The binder covers a partly hydrophobic surface near the N-terminus of the four-domain protease inhibitor from Melithaea caledonica, formed by a loop, a short strand and a helix, with acidic residues at the edges. All structures and effects on binding described here are computed predictions rather than measurements.

Target sequence: CDLACSLIYAPVCGSDGKTYPSECSMEATACIDEVVITKVHDGPCETKCSAACTKEYNPQCGTDGVTYANPCTLEYAKCKSDGEITFDHAGPCKPKCPTVCTLEYNPQCGTDGRTYGNPCQLKVAECESDGRITLDHPGECDACSLKKVVGPCRGAFRRYYFDSVSGKCEEFVYGGCGGNDNNFKTLDACQKRCMEE

Starting minibinder: QQFYYDYENMRLMMFKREAEFFLKVFKYKHGKKLAKLYKELKSEYNYIAKNFIKVKKKKRKSFIIRLKILTEFK

This is the structural model for those sequences.
């Protein structure tokens, strides 16, 4: 095979649908691969990328972090980027959750039984939980009516909760994460919150 | 749509086409004897292609020239 090609960029479109940097490189590739590749025309093949997509909304997330309106628009982007942009997952790309809130105190009780300091902090929790945590009601949670939650973490922290059946604060072993407001570090704190008139 | 036609994307495609051709020739001529070098060249190609705008133009050009020179060795 004659494999010595110059660095002069004069692209051609091959019969295999690929753009070669020169006719020399196309002929060399054909020889190496032991296939027949003929020049279709001078210039690149890239004009074959389809731009005629419907307006159907069926969002796809590309690896570039862009939400494409439908699979056709993502495939067009993939074609025009010569494969650099590809499919990441169906559906829109996830927006980044906000990380900054004011220090305003305007408590909101989440459906997870935790009191958030203000609506912004609840919105952060809502975003980070993919909508699992939402507003239960404005104001602080009624900690004393909540069920004891050990949580999924494997820690062993001595805590206290109010048991509405017994009417007393009782000890439990807290896992370290995923609890609610019925979770006190000391017996006195639990009694002051839930047993005082 | 407009970002697909920008000048930098065109230059990236030109780089990819040239580099991939010379890598193909190098693999054909020296792939068995110099497999480690081929893997290193392929890795450098991937890095430059992924970071095309950040990599200096001079470094992109020198990589292509080095590939061509390597394909000319017996």
């Amino acid at each position: 095979c004659d494999l010595a090609c110059s660095l002069i960029y004069a692209p051609v479109c091959g019969s295999d649908g690929k753009t070669y940097p020169s006719e020399c490189s196309m002929e060399a590739t054909a020889c190496i691969d032991e296939v027949v590749i003929t020049k279709v025309h001078d210039g690149p093949c890239e004009t074959k990328c389809s731009a005629a997509c419907t307006k159907e909304y069926n969002p796809q997330c590309g690896t570039d972090g862009v939400t494409y309106a439908n699979p056709c628009t993502l495939e067009y982007a993939k074609c025009k980027s010569d494969g650099e942009i590809t499919f990441d997952h169906a559906g829109p790309c996830k927006p980044k959750c906000p990380t900054v809130c004011t220090l305003e105190y305007n408590p909101q009780c989440g459906t997870d039984g935790r009191t958030y300091g203000n609506p912004c902090q609840l919105k952060v929790a809502e975003c980070e939980s993919d909508g699992r945590i939402t507003l239960d009601h404005p104001g602080e949670c009624d900690a004393c009516s909540l069920k004891k939650v050990v949580g999924p973490c494997r820690g062993a922290f001595r805590r206290y909760y109010f048991d509405s059946v017994s009417g007393k604060c009782e000890e439990f072993v807290y896992g370290g994460c995923g609890g609610n407001d019925n979770n006190f570090k000391t017996l006195d704190a639990c009694q002051k919150r839930c047993m005082e008139e | 749509q407009q970002f697909y036609y920008d000048y930098e994307n065109m230059r990236l495609m030109m780089f990819k086409r040239e580099a991939e051709f010379f890598l193909k020739v190098f693999k054909y001529k020296h792939g068995k004897k110099l497999a480690k070098l081929y893997k290193e060249l392929k890795s450098e190609y991937n890095y430059i292609a992924k970071n095309f705008i950040k990599v200096k133009k001079k470094k992109r050009k020198s990589f292509i020239i080095r590939l061509k020179i390597l394909t000319e060795f017996k």

Each variant is compared with the parent sequence, the best design up to that point.

With methionine 13 to lysine, arginine 17 to glutamate and phenylalanine 21 to tyrosine, the binder is predicted to grip the target worse. In the parent's first helix, Met13 touches target Asp82, Arg17 hydrogen-bonds to target Tyr9, and Phe21 lies against target Cys5, Ser25 and Ala28. The charge reversal or added hydroxyl may disturb this arrangement, but the variant cannot be placed reliably.

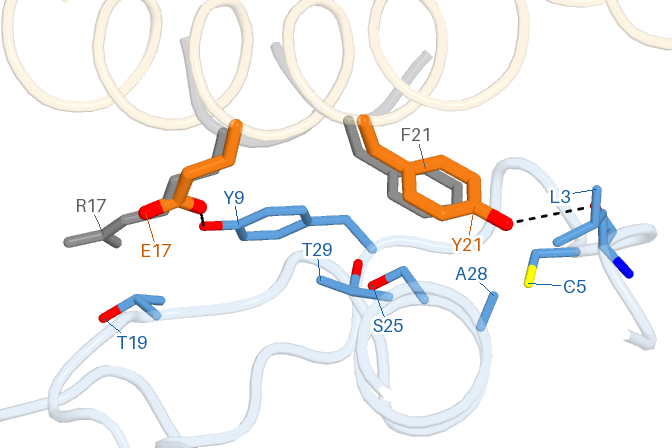
Phenylalanine 21 to tyrosine and arginine 17 to glutamate, old side chains gray and new orange, with target Tyr9, Ser25 and neighbors blue. Only one of the repeated predictions is pictured each time, with dashes for its possible hydrogen bonds; the description keeps to bonds found in a majority of the models.

Mutating tyrosine 28 to methionine and lysine 29 to leucine is computed to be strongly unfavorable for binding. Both original first-helix residues cover target Leu3, and Tyr28 also meets target Ile32. The replacements are hydrophobic, so shape may matter, although no dependable pose emerges.

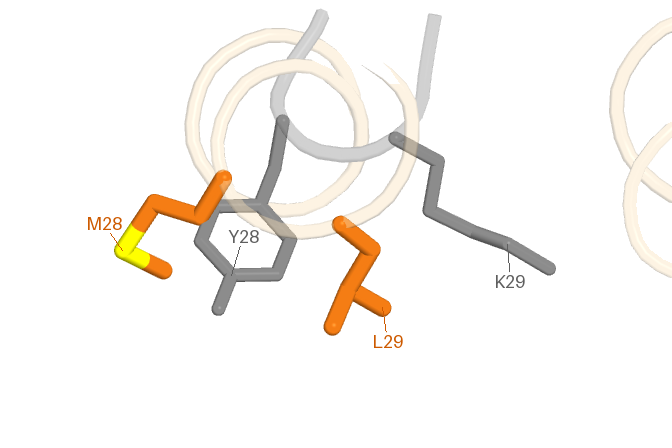
Tyrosine 28 to methionine and lysine 29 to leucine, old binder superimposed on the new pose.

The predicted outcome of methionine 13 to tyrosine, phenylalanine 22 to valine and isoleucine 65 to tryptophan is a large loss of binding. Phe22 rests on target Leu7, which Ile65 grazes from the third helix. Valine may leave a gap or tryptophan cause crowding, but the variant's placement is uncertain.

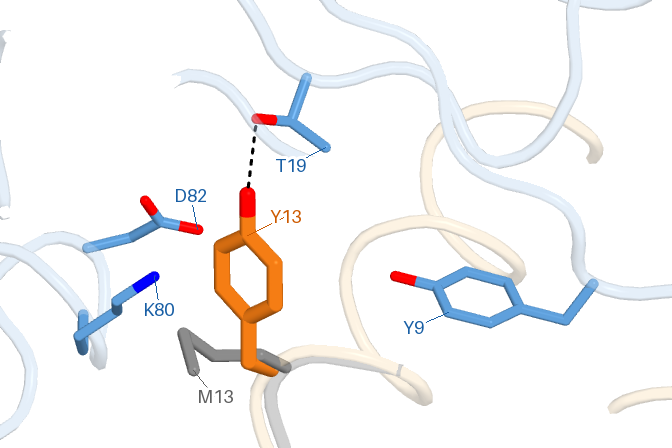
Methionine 13 to tyrosine near target Lys80 and Asp82, old binder superimposed on the new pose.

Predicted binding after methionine 13 to arginine and arginine 17 to isoleucine is slightly reduced. Arg13 hydrogen-bonds to target Thr47 and the Cys45 backbone, while Ile17 covers target Thr19, Tyr20 and Pro21 but cannot bond to Tyr9. The binder shifts and Phe22 leaves target Leu7, possibly offsetting the gains.

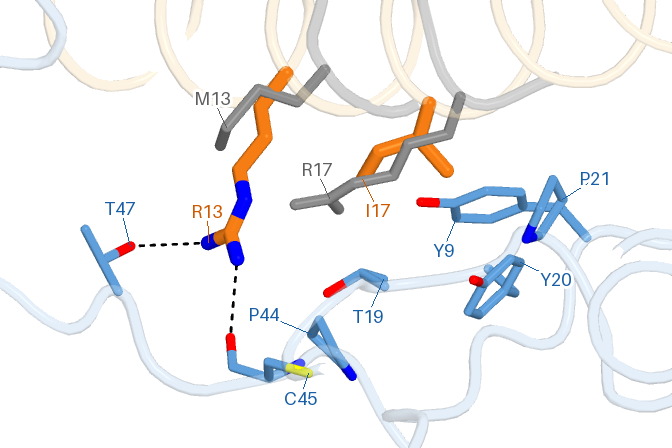
Arginine 17 to isoleucine and methionine 13 to arginine, with target Tyr20, Cys45 and Thr47.

With glutamine 1 to tryptophan and phenylalanine 21 to tyrosine, the modelled grip is far worse. Gln1 has no stable target contact, so suspicion falls on position 21, where a hydroxyl could be costly to bury. With paired mutations and no trustworthy pose, this remains an inference.

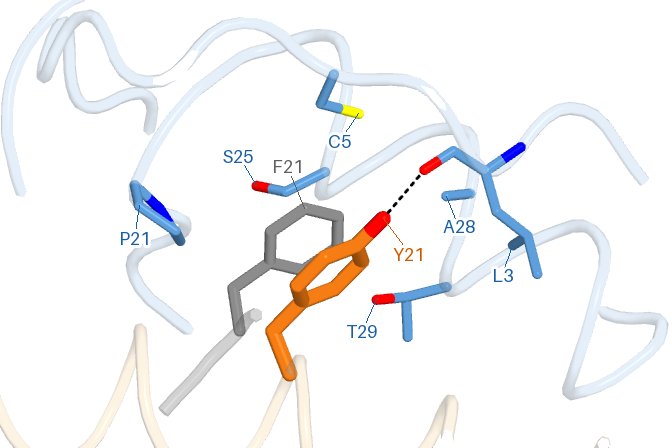
Phenylalanine 21 to tyrosine, with target Cys5, Ser25 and Ala28.

Mutating glutamine 2 to histidine and lysine 68 to tyrosine is predicted to favor binding. Position 2 stays uninvolved, while Tyr68 in the third helix meets target Ser6 and Leu7, as lysine does. An aromatic ring plausibly suits that leucine better than a flexible charged chain. Both mutations enter the parent sequence.

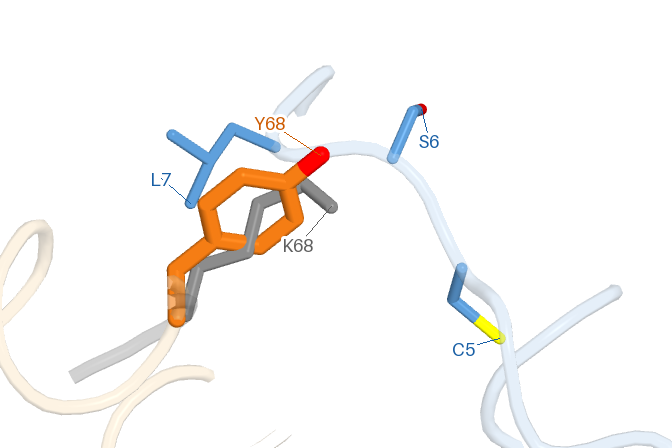
Lysine 68 to tyrosine, with target Ser6 and Leu7.

The computed outcome of methionine 13 to arginine and methionine 14 to glutamate is no real change in binding. Met13 lacks a steady partner in this parent, whereas Arg13 forms a salt bridge with target Asp82 and hydrogen bonds nearby. Position 14 still touches target Tyr9. The extra contacts bring no evident benefit, and the parent stands.

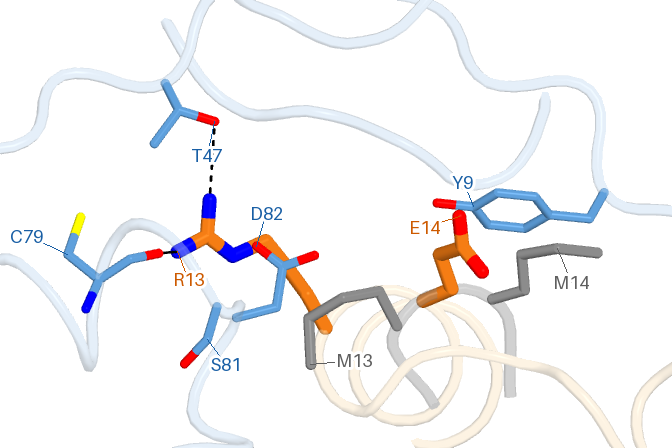
Methionine 13 to arginine and methionine 14 to glutamate, with target Tyr9 and Asp82.

Predicted binding after tyrosine 5 to phenylalanine, leucine 12 to arginine and methionine 14 to phenylalanine is about unchanged. Binder loop residue 5 moves from grazing target Ser81 to contacting Ala77 and Ile85, Arg12 reaches target Glu84, and Phe14 stays on target Tyr9. None is retained.

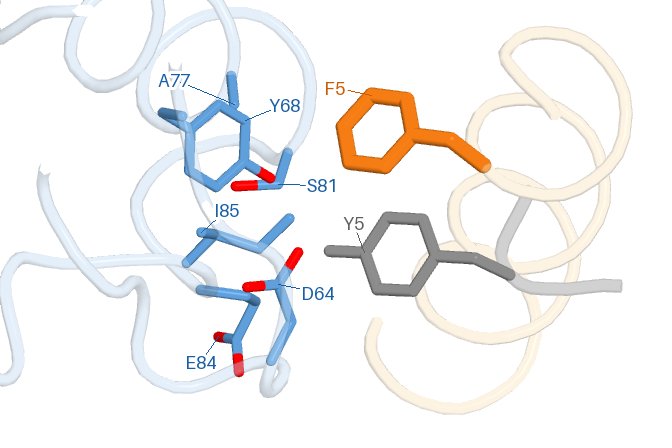
Tyrosine 5 to phenylalanine, with target Ala77 and Ile85.

With methionine 13 to arginine and arginine 17 to isoleucine, the current parent is expected to grip worse. Arg13 pairs with target Asp82, but this apparently fails to compensate for losing Arg17 and its hydrogen bond to target Tyr9.

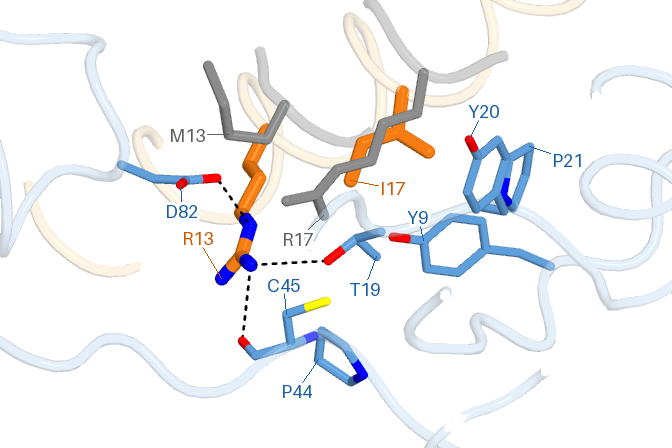
Arginine 17 to isoleucine and methionine 13 to arginine, with target Tyr9, Thr19 and Asp82.

Mutating arginine 17 to isoleucine and isoleucine 53 to lysine is computed to be unfavorable for binding. Neither residue at second-helix position 53 engages the target steadily, suggesting that the cost lies in trading a hydrogen bond for packing at position 17.

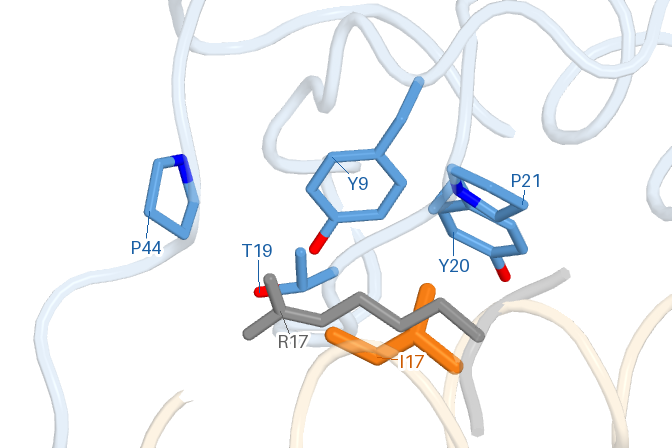
Arginine 17 to isoleucine, with target Tyr9, Tyr20 and Pro21.

The predicted outcome of arginine 17 to isoleucine, phenylalanine 22 to leucine and arginine 66 to tyrosine is a loss of binding. Position 17 makes the same trade, and the smaller Leu22 only brushes target Leu7, so either could contribute. Position 66 stays outside the interface.

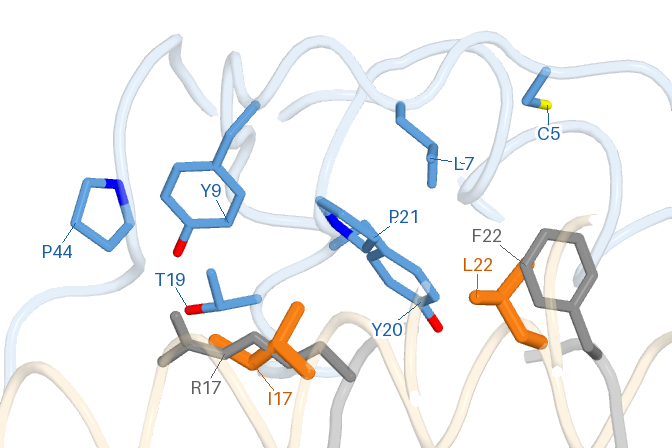
Arginine 17 to isoleucine and phenylalanine 22 to leucine, with target Leu7 and Pro21.

Predicted binding after arginine 17 to isoleucine, glutamate 18 to valine and glutamate 72 to tyrosine is improved. The binder shifts, and Val18 replaces a charge against target Tyr9, perhaps making a better neighbor for nonpolar Ile17. Where third-helix Glu72 hardly reaches the target, Tyr72 contacts target Leu3 and Ala4 and hydrogen-bonds to the Leu3 and Cys5 backbone. All three mutations are carried forward.

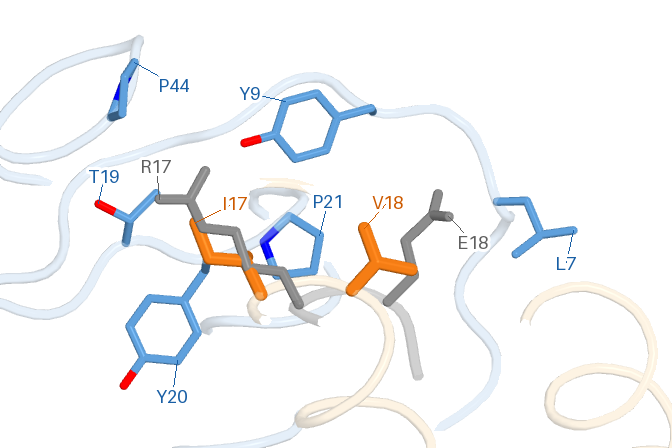
Arginine 17 to isoleucine and glutamate 18 to valine, with target Tyr9 and Pro21.

With arginine 11 to threonine and methionine 13 to arginine, the binder is predicted to grip better. Neither original residue has a steady partner. Loop residue Thr11 now skims target Glu84, and Arg13 donates hydrogen bonds to target Thr19, Thr47 and the Cys45 backbone. The pose shifts, bringing the binder's N-terminal loop against target Leu7, Ile8 and Tyr9. Both mutations join the parent sequence, their separate contributions unresolved.

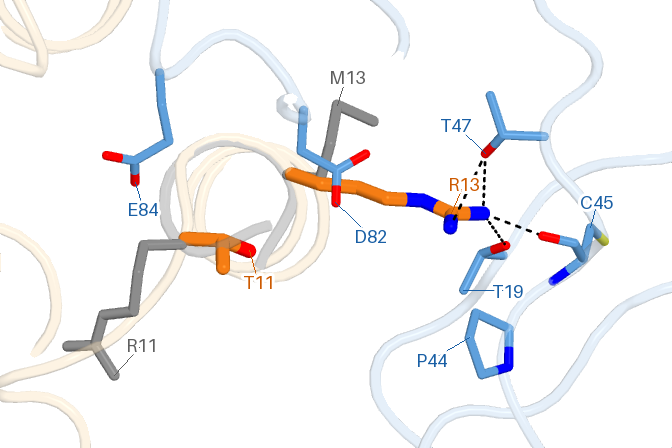
Methionine 13 to arginine and arginine 11 to threonine near target Thr47 and Glu84, old binder superimposed on the new pose.

Mutating methionine 14 to glutamate and isoleucine 53 to lysine is computed to be neutral for binding. Glu14 keeps the contact with target Tyr9, while position 53 loses an apparently dispensable one with target Glu84. The parent stands.

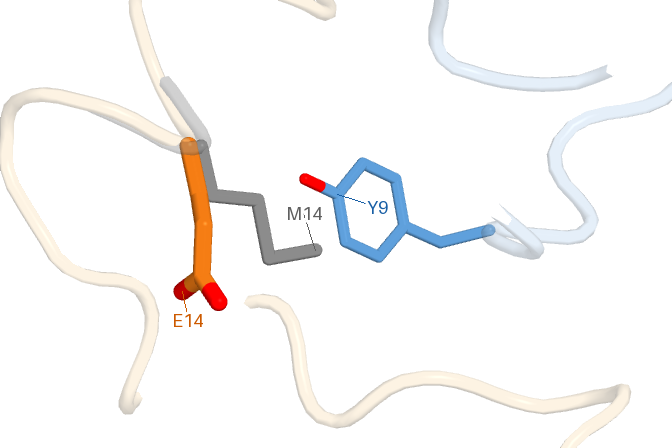
Methionine 14 to glutamate, with target Tyr9.

The predicted outcome of isoleucine 17 to arginine, lysine 24 to arginine and tyrosine 72 to leucine is a loss of binding. Arg17 regains target Tyr9, and Arg24 keeps the salt bridge to target Asp33 but leaves Ile32. Binder Leu72 loses the packing and backbone hydrogen bond of tyrosine, plausibly part of the cost.

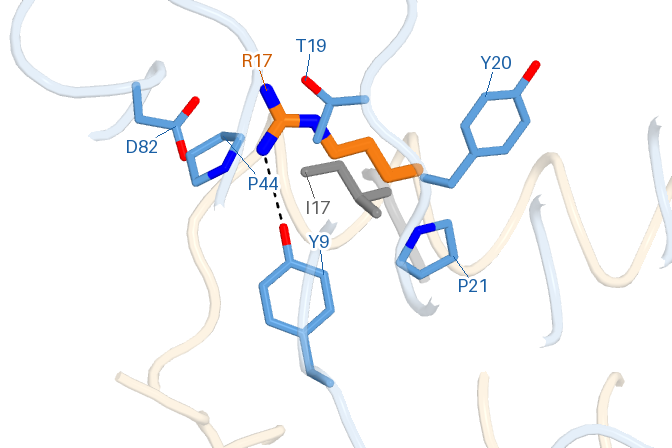
Isoleucine 17 to arginine, with target Tyr9 and Thr19.

Predicted binding after histidine 2 to valine, arginine 13 to asparagine and isoleucine 17 to leucine is essentially unchanged. Val2 leaves target Ile8, Asn13 replaces arginine's network with a hydrogen bond to target Asp82, and Leu17 retains only target Thr19. The contacts do not explain this tolerance, and the parent is kept.

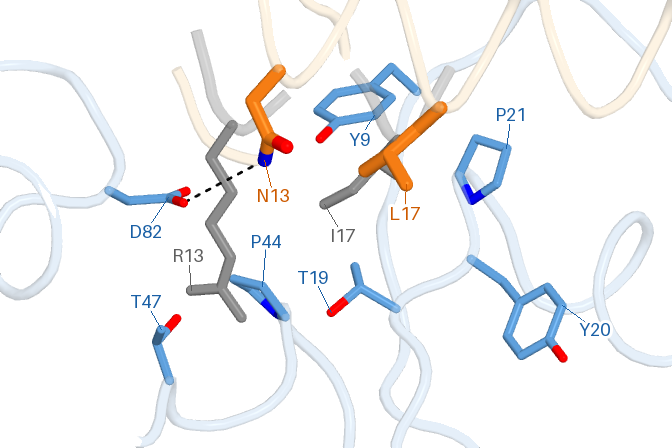
Arginine 13 to asparagine and isoleucine 17 to leucine, with target Thr19 and Asp82.

The best design carries His2, Thr11, Arg13, Ile17, Val18, Tyr68 and Tyr72. It is predicted to bind far better than the start, with moderate confidence in its interface.

Final sequence: QHFYYDYENMTLRMFKIVAEFFLKVFKYKHGKKLAKLYKELKSEYNYIAKNFIKVKKKKRKSFIIRLYILTYFK

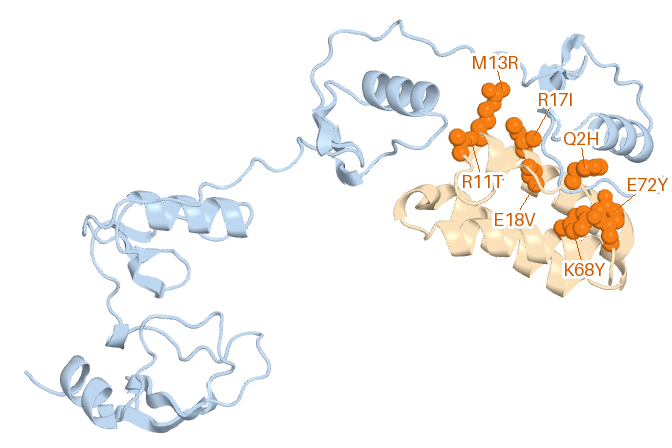
The final complex, target pale blue and binder pale orange, with mutated side chains as orange spheres.

The predictions favor a largely nonpolar first-helix face: Phe21 against target Cys5, Pro21, Ser25 and Ala28, Phe22 on target Leu7, and Tyr28 on target Ile32. Aliphatic Ile17 features in a gain only alongside Val18 and Tyr72. Tyrosines at binder positions 68 and 72 cover the target's N-terminal loop, Lys24 pairs with target Asp33, and a hydrogen-bonding side chain suits position 13 in the final context, while position 14 is tolerant. The predictions argue against combinations that add a hydroxyl at binder position 21, shrink Phe22, replace Tyr28 and Lys29 together, or remove Arg17 while Glu18 remains.